Scientist: The target is UPF0301 protein SLUN_15130, with the sequence MTEVSSLTGRLLVASPALADPNFDRAVVLLLDHDDEGSLGVVINRPTPVVVGDILESWAALAGEPGVVFHGGPVSLDSALGVAVIPGDEGPLGWRRVYGAIGLVDLETPPELLSAALGSLRIFAGYAGWGPGQLEDELNDGAWYVVESEPGDVSSPRPESLWRAVLRRQRSELAMFATYPDDPSLN

The starting minibinder is SSRADRLQEILSIETKLEEAAEEGLDLEEELERLIEALARENPGYSEEFIEEIRRELERWIRRR

Predicted starting complex, target first:
């Protein structure tokens, strides 16, 4: 039998009923997932912090809108770089996560990535799950698991991403894209 | 010491090993040097955490 596939590279899409302010209508890209836990970044929560103000050398490469995104509630003083780099081989300073999506070593000169770069996003903080925790949350209906597309992490319209991801599904999930916006959940 | 820390350290050391490979250096010797530096520079990392990183990088070297 084939191994059970990892959720690495998948999206966790917050159920409309999920009221946790850290994850209300969040779209999470999973960067790592195994028996011992998971790590992801919320990809649809831009901040007013301009990338150039904290990572000057990376400013020219950060995709529109050129701001830091709030990746999650853990380690808000830490930055994670996620880059879409098409092709079979990646540059120095980039580690493939899933398909064209990978992690960036922000200590590497940006010039090593610039020629190959499709897009770049900078996240402050991240979301983490301990052993069994994500699985319990999935069983409780807190998240929908869907396939990612490379454009998701770099979406220029993060406020629309939650609905856009749900709308493109060919299942019951597309119905949730018709829910009215509810500012009280923000 | 978290999963994010592990991934960032692995990415940093992979970058240095690729540079070493381009220079023709022995990657297993370089890995040992880099792991020793990691442990020395981060006394808060447990032996188990360091060994997780070492094992992943050893697999990475073999797959090159």
């Amino acid at each position: 039998m084939t191994e059970v596939s990892s959720l690495t590279g998948r999206l966790l899409v917050a159920s409309p009923a999920l009221a946790d302010p850290n994850f209300d209508r969040a779209v999470v890209l999973l960067l790592d997932h195994d028996d011992e836990g998971s790590l992801g970044v919320v990809i649809n929560r831009p901040t007013p912090v301009v990338v150039g103000d904290i990572l000057e050398s990376w400013a020219a490469l950060a995709g529109e809108p050129g701001v830091v995104f709030h990746g999650g509630p853990v380690s808000l003083d830490s930055a994670l770089g996620v880059a879409v780099i098409p092709g079979d081989e990646g540059p120095l300073g980039w580690r493939r996560v899933y398909g064209a999506i990978g992690l960036v070593d922000l200590e590497t000169p940006p010039e090593l990535l610039s020629a190959a770069l499709g897009s770049l996003r900078i996240f402050a903080g991240y979301a983490g799950w301990g052993p069994g925790q994500l699985e319990d949350e999935l069983n409780d209906g807190a998240w929908y698991v869907v396939e990612s597309e490379p454009g998701d992490v770099s979406s220029p319209r993060p406020e629309s991403l939650w609905r856009a991801v749900l709308r493109r599904q060919r299942s019951e999930l597309a119905m949730f894209a018709t829910y009215p916006d509810d500012p009280s959940l923000n | 010491s978290s999963r994010a820390d592990r991934l960032q350290e692995i990415l940093s050391i992979e970058t240095k090993l690729e540079e070493a490979a381009e220079e023709g250096l022995d990657l297993e010797e370089e890995l040992e040097r880099l792991i020793e530096a990691l442990a020395r520079e981060n006394p808060g990392y447990s032996e188990e955490f360091i060994e997780e990183i070492r094992r992943e990088l050893e697999r990475w070297i073999r797959r090159r």

All structures and binding effects here are predictions from modelled interfaces, not measurements.

What does S2F+L7E+E18D do to the binder?

Colleague: It is predicted to be severely damaging, leaving no reliable pose. In the starting binder, S2 hydrogen-bonds to target Y126, L7 rests against target D32 and L103, and E18 against target L92. A carboxylate beside D32 may be repelled, though any of the substitutions could contribute.

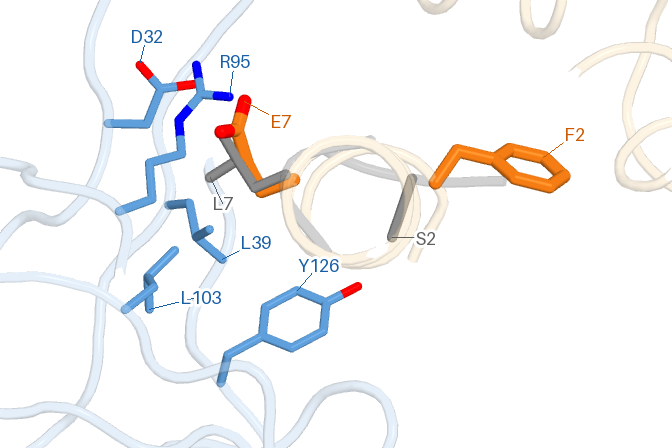
Binder L7E and S2F near target D32, L103 and Y126, with old side chains gray, new ones orange and target residues blue. The close-ups each come from a single predicted structure, whose polar contacts are dashed; a bond that most other predictions lack is treated as absent in the text.

Scientist: What about R6F+E18T?

Colleague: This mutant is also predicted to be very damaging, and its placement is uncertain. Phenylalanine cannot keep binder R6's salt bridge to target D32, and threonine may be too short to reach target L92.

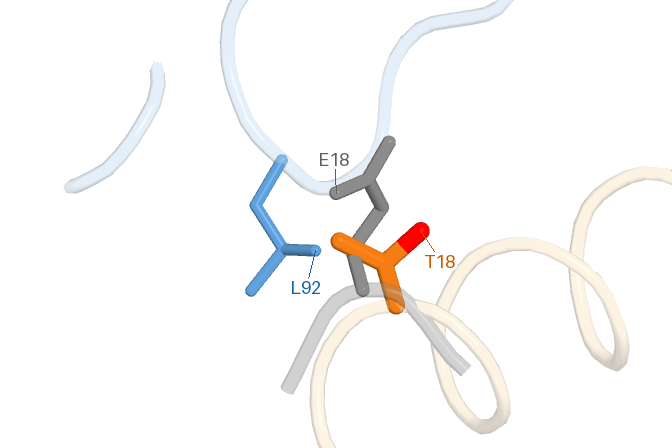
Binder E18T beside target L92.

Scientist: And L7K+Q8F+E14P?

Colleague: Strongly damaging, by prediction, with no dependable pose. Binder Q8 normally lies against target L80, while binder E14 pairs with target R95. Proline removes that charge and probably distorts the binder's first helix, which supplies most of the interface.

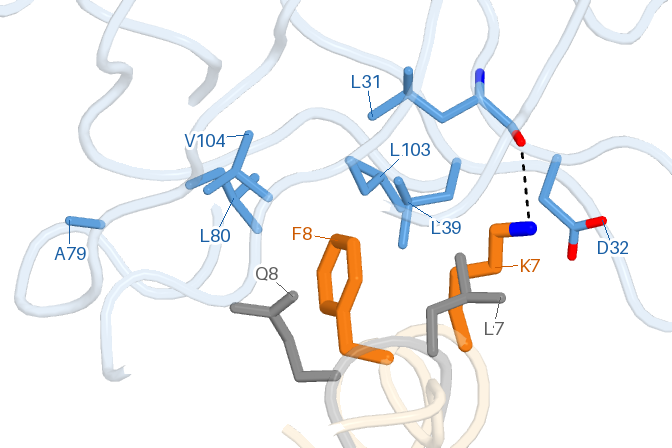
Binder Q8F and L7K among target D32, L80 and L103.

Scientist: How does L7W+I10D+E14Y fare?

Colleague: It is predicted to be highly damaging, and the new contacts are unresolved. Binder I10 only grazes target R95 to begin with. Tyrosine forfeits the salt bridge to that arginine, and tryptophan may crowd target L103.

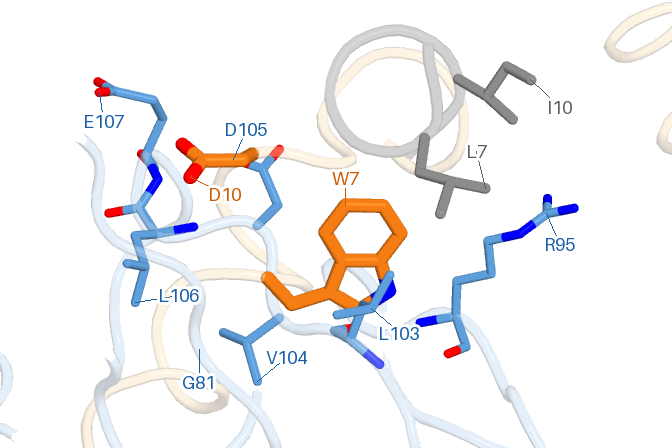
Binder L7W and I10D, overlaid on the incumbent's pose, near target R95 and L103.

Scientist: What happens with R3E+E56R?

Colleague: The pair is predicted to be severely damaging, with no settled pose. Binder R3 forms salt bridges with target D32 and D34 and hydrogen-bonds to the backbone of target G37. Binder E56, on the third helix, pairs with target R95. Both reversals would turn attraction into repulsion.

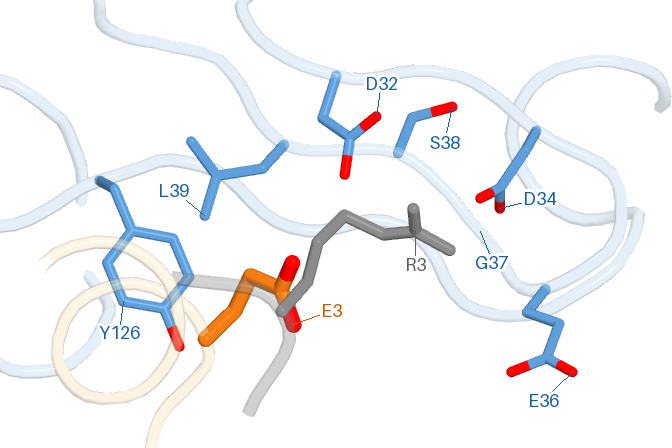
Binder R3E near target D32, D34 and G37.

Scientist: And R3E+E14Q?

Colleague: Again the prediction is very damaging, and the pose unreliable. Binder E56 survives here, but glutamate would still face the target's acidic patch, and neutral glutamine cannot form a salt bridge with target R95.

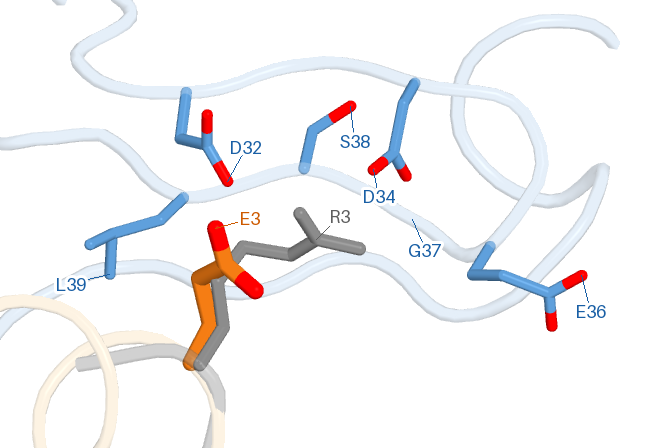
Binder R3E, overlaid on the incumbent's pose, beside target D32 and D34.

Scientist: What comes of E14M+T15I?

Colleague: It is predicted to be strongly damaging, without a trustworthy pose, so the starting design remains the incumbent. Binder T15 hydrogen-bonds to the backbone of target G93. Isoleucine lacks threonine's hydroxyl and methionine lacks glutamate's charge, so lost polar contacts are a plausible cause.

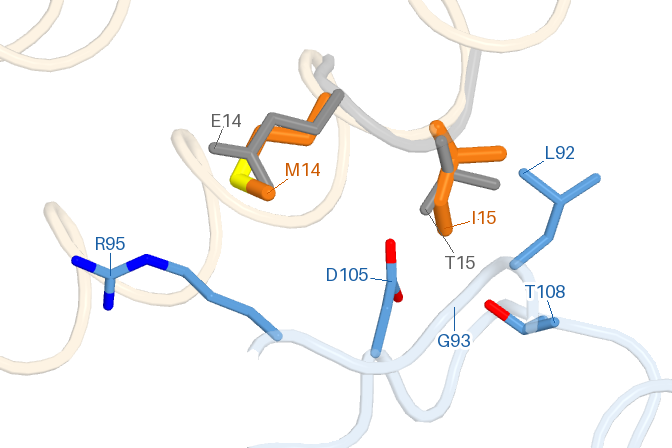
Binder T15I and E14M near target G93 and R95.

Scientist: What about L11V+E19A?

Colleague: This mutant is predicted to be advantageous and becomes the incumbent. Valine keeps leucine's contacts with target R95, L103 and D105 but gives up W94 and V104, while binder I10 and E14 now pack against target R95. The smaller side chain may let its neighbors settle closer. Binder position 19 only brushes target L92 either way, though its contribution cannot be separated.

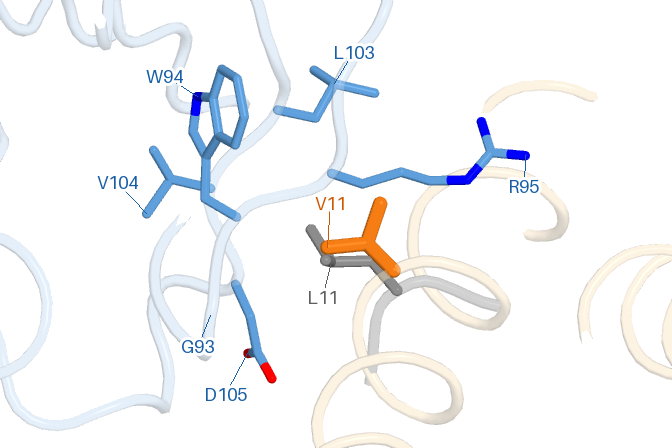
Binder L11V among target W94, R95, L103 and D105.

Scientist: From there, how does R3Q+R6Y+V11Y fare?

Colleague: It is predicted to be severely damaging, and no clear pose emerges. Both binder arginines near the target's acidic patch disappear, and tyrosine may be too large for valine's place against target L103.

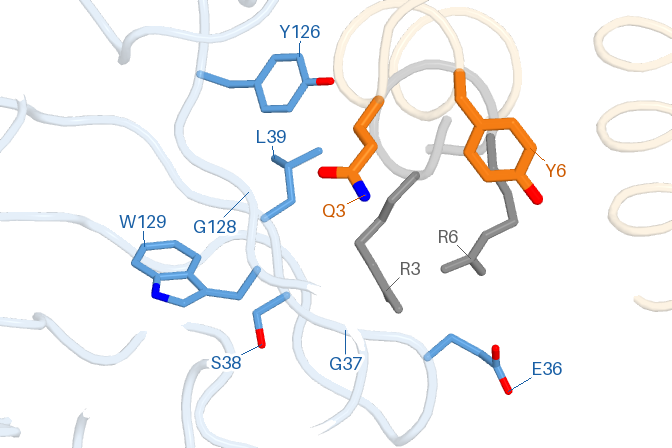
Binder R3Q and R6Y near target G37, L39 and Y126.

Scientist: And S12R+E28A+E52S?

Colleague: Predicted to be advantageous, so all three are carried forward. Binder S12 hardly reaches target D105, whereas arginine lies against it and forms a salt bridge with target E107. Binder T15 also gains a hydrogen bond to D105. Binder positions 28 and 52 make no lasting target contact, so the arginine is the likeliest contributor, though it is not tested alone.

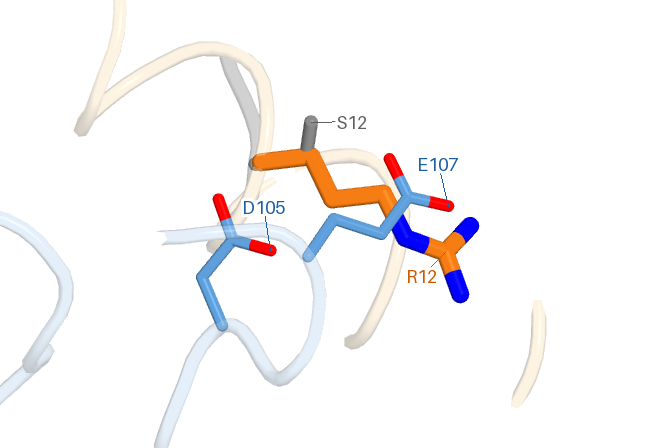
Binder S12R beside target D105 and E107.

Scientist: What does Q8E+V11I+E18K do?

Colleague: It is predicted to be damaging, and the incumbent stays. Lysine adds hydrogen bonds to the backbone of target P91 and W94, and isoleucine keeps valine's partners. However, binder E8 only skims target L80, and packing is lost between binder A4 and target L39 and between binder R12 and target D105. Those losses may outweigh the gains.

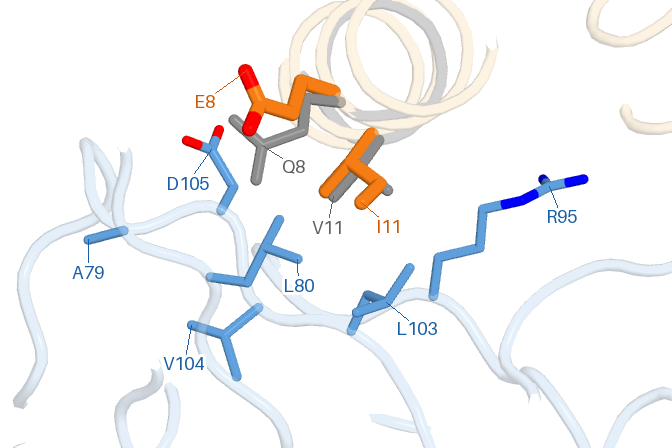
Binder V11I and Q8E near target L80, R95 and L103.

Scientist: What about R3E+L7M+E22Q?

Colleague: The predicted effect is highly damaging, with no credible pose. Binder L7 sits against target L103, and binder E22 scarcely meets target L92. Those two substitutions are chemically mild, so suspicion again falls on the charge reversal facing target D32 and D34.

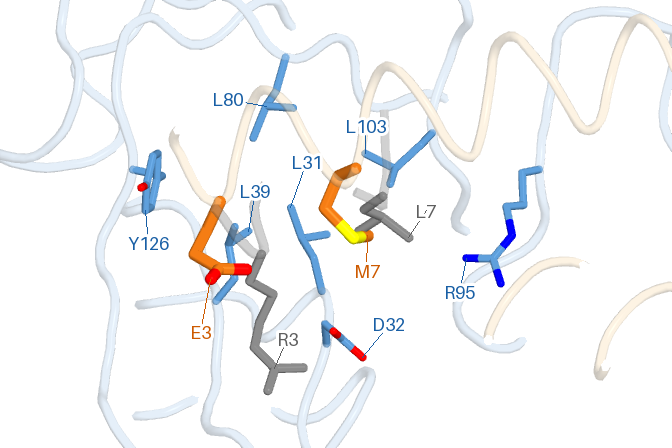
Binder R3E and L7M near target D32, L39 and L103.

Scientist: And E9D+E18R+A37E?

Colleague: This combination is predicted to be advantageous and replaces the incumbent. Binder R18 retains the contact with target L92 and hydrogen-bonds to the backbone of target G90, P91 and W94, although binder T15 loses its bond to target D105. Unlike glutamate, arginine can donate hydrogen bonds to backbone carbonyls, which may explain the gain. Binder positions 9 and 37 have no steady target partners.

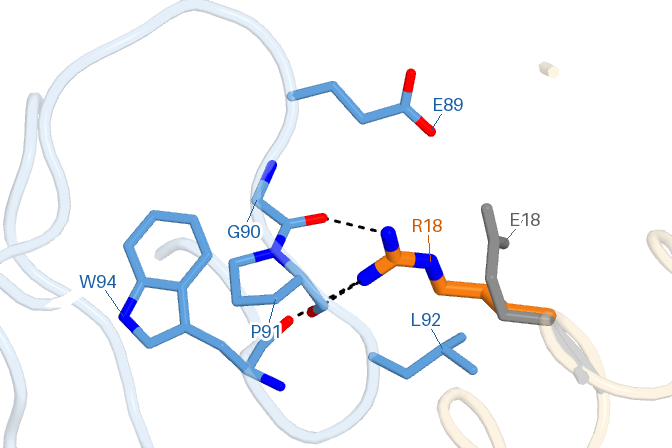
Binder E18R beside target G90, P91, L92 and W94.

Scientist: How does V11L+R18E+A19R fare?

Colleague: It is predicted to be severely damaging. Leucine regains target W94 and V104, but binder I10 loses its packing against target R95. Glutamate drops arginine's hydrogen bonds to the target backbone, and binder R19 makes only glancing contacts. Both reversions could contribute.

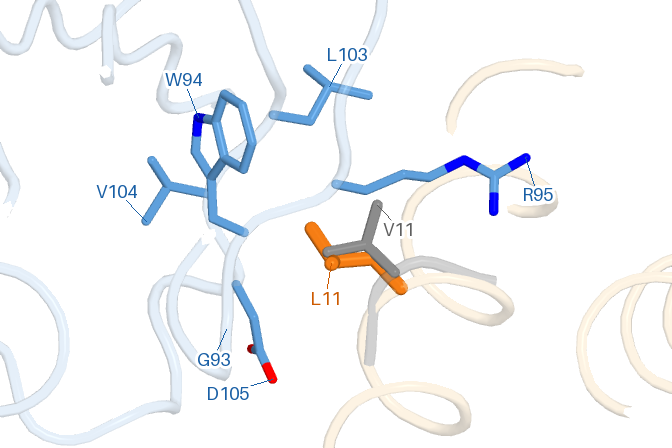
Binder V11L among target W94, R95 and V104.

Scientist: What happens with R3A+I10A+E22W?

Colleague: Very damaging, the prediction says, with no reliable placement. The alanines strip away binder R3's salt bridges and binder I10's packing against target R95, and a tryptophan at the interface's edge apparently cannot compensate.

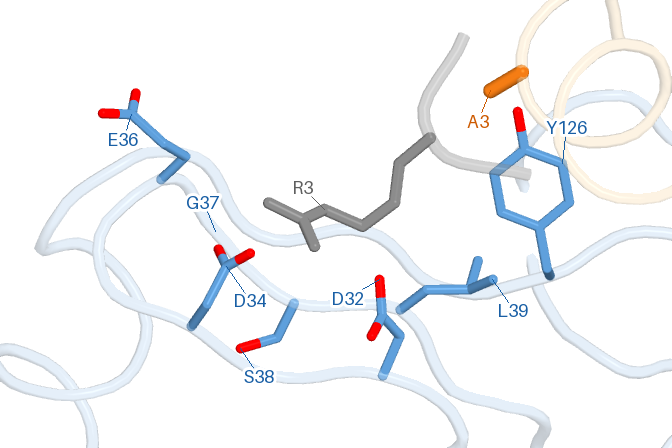
Binder R3A, overlaid on the incumbent's pose, near target D32, D34 and L39.

Scientist: Which design comes out best?

Colleague: The one carrying E9D+L11V+S12R+E18R+E19A+E28A+A37E+E52S, predicted to be far better than the start, with a confidently modelled interface: SSRADRLQDIVRIETKLRAAAEEGLDLAEELERLIEELARENPGYSEEFIESIRRELERWIRRR

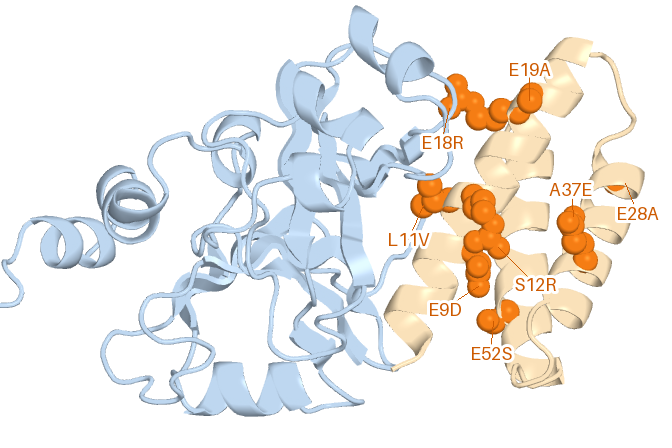
The final complex, with the target pale blue, the binder pale orange and substituted side chains as orange spheres.

Scientist: So what does this target want from a binder?

Colleague: The predictions favor a helix that matches the target's charges patch by patch: binder R3 against target D32 and D34, binder R12 near target D105 and E107, and binder E14, joined by E56 from the third helix, against target R95. Between them, they favor modest hydrophobic side chains at binder A4, L7, I10 and V11, with binder Q8 against target L80. Hydrogen-bond donors at binder T15 and R18 suit the target's backbone from G90 to W94.

They disfavor losing binder R3 or E14, placing charge or bulk at binder position 7, enlarging binder V11, or putting proline in the helix. Because every mutant combines substitutions, each single-position preference remains an inference.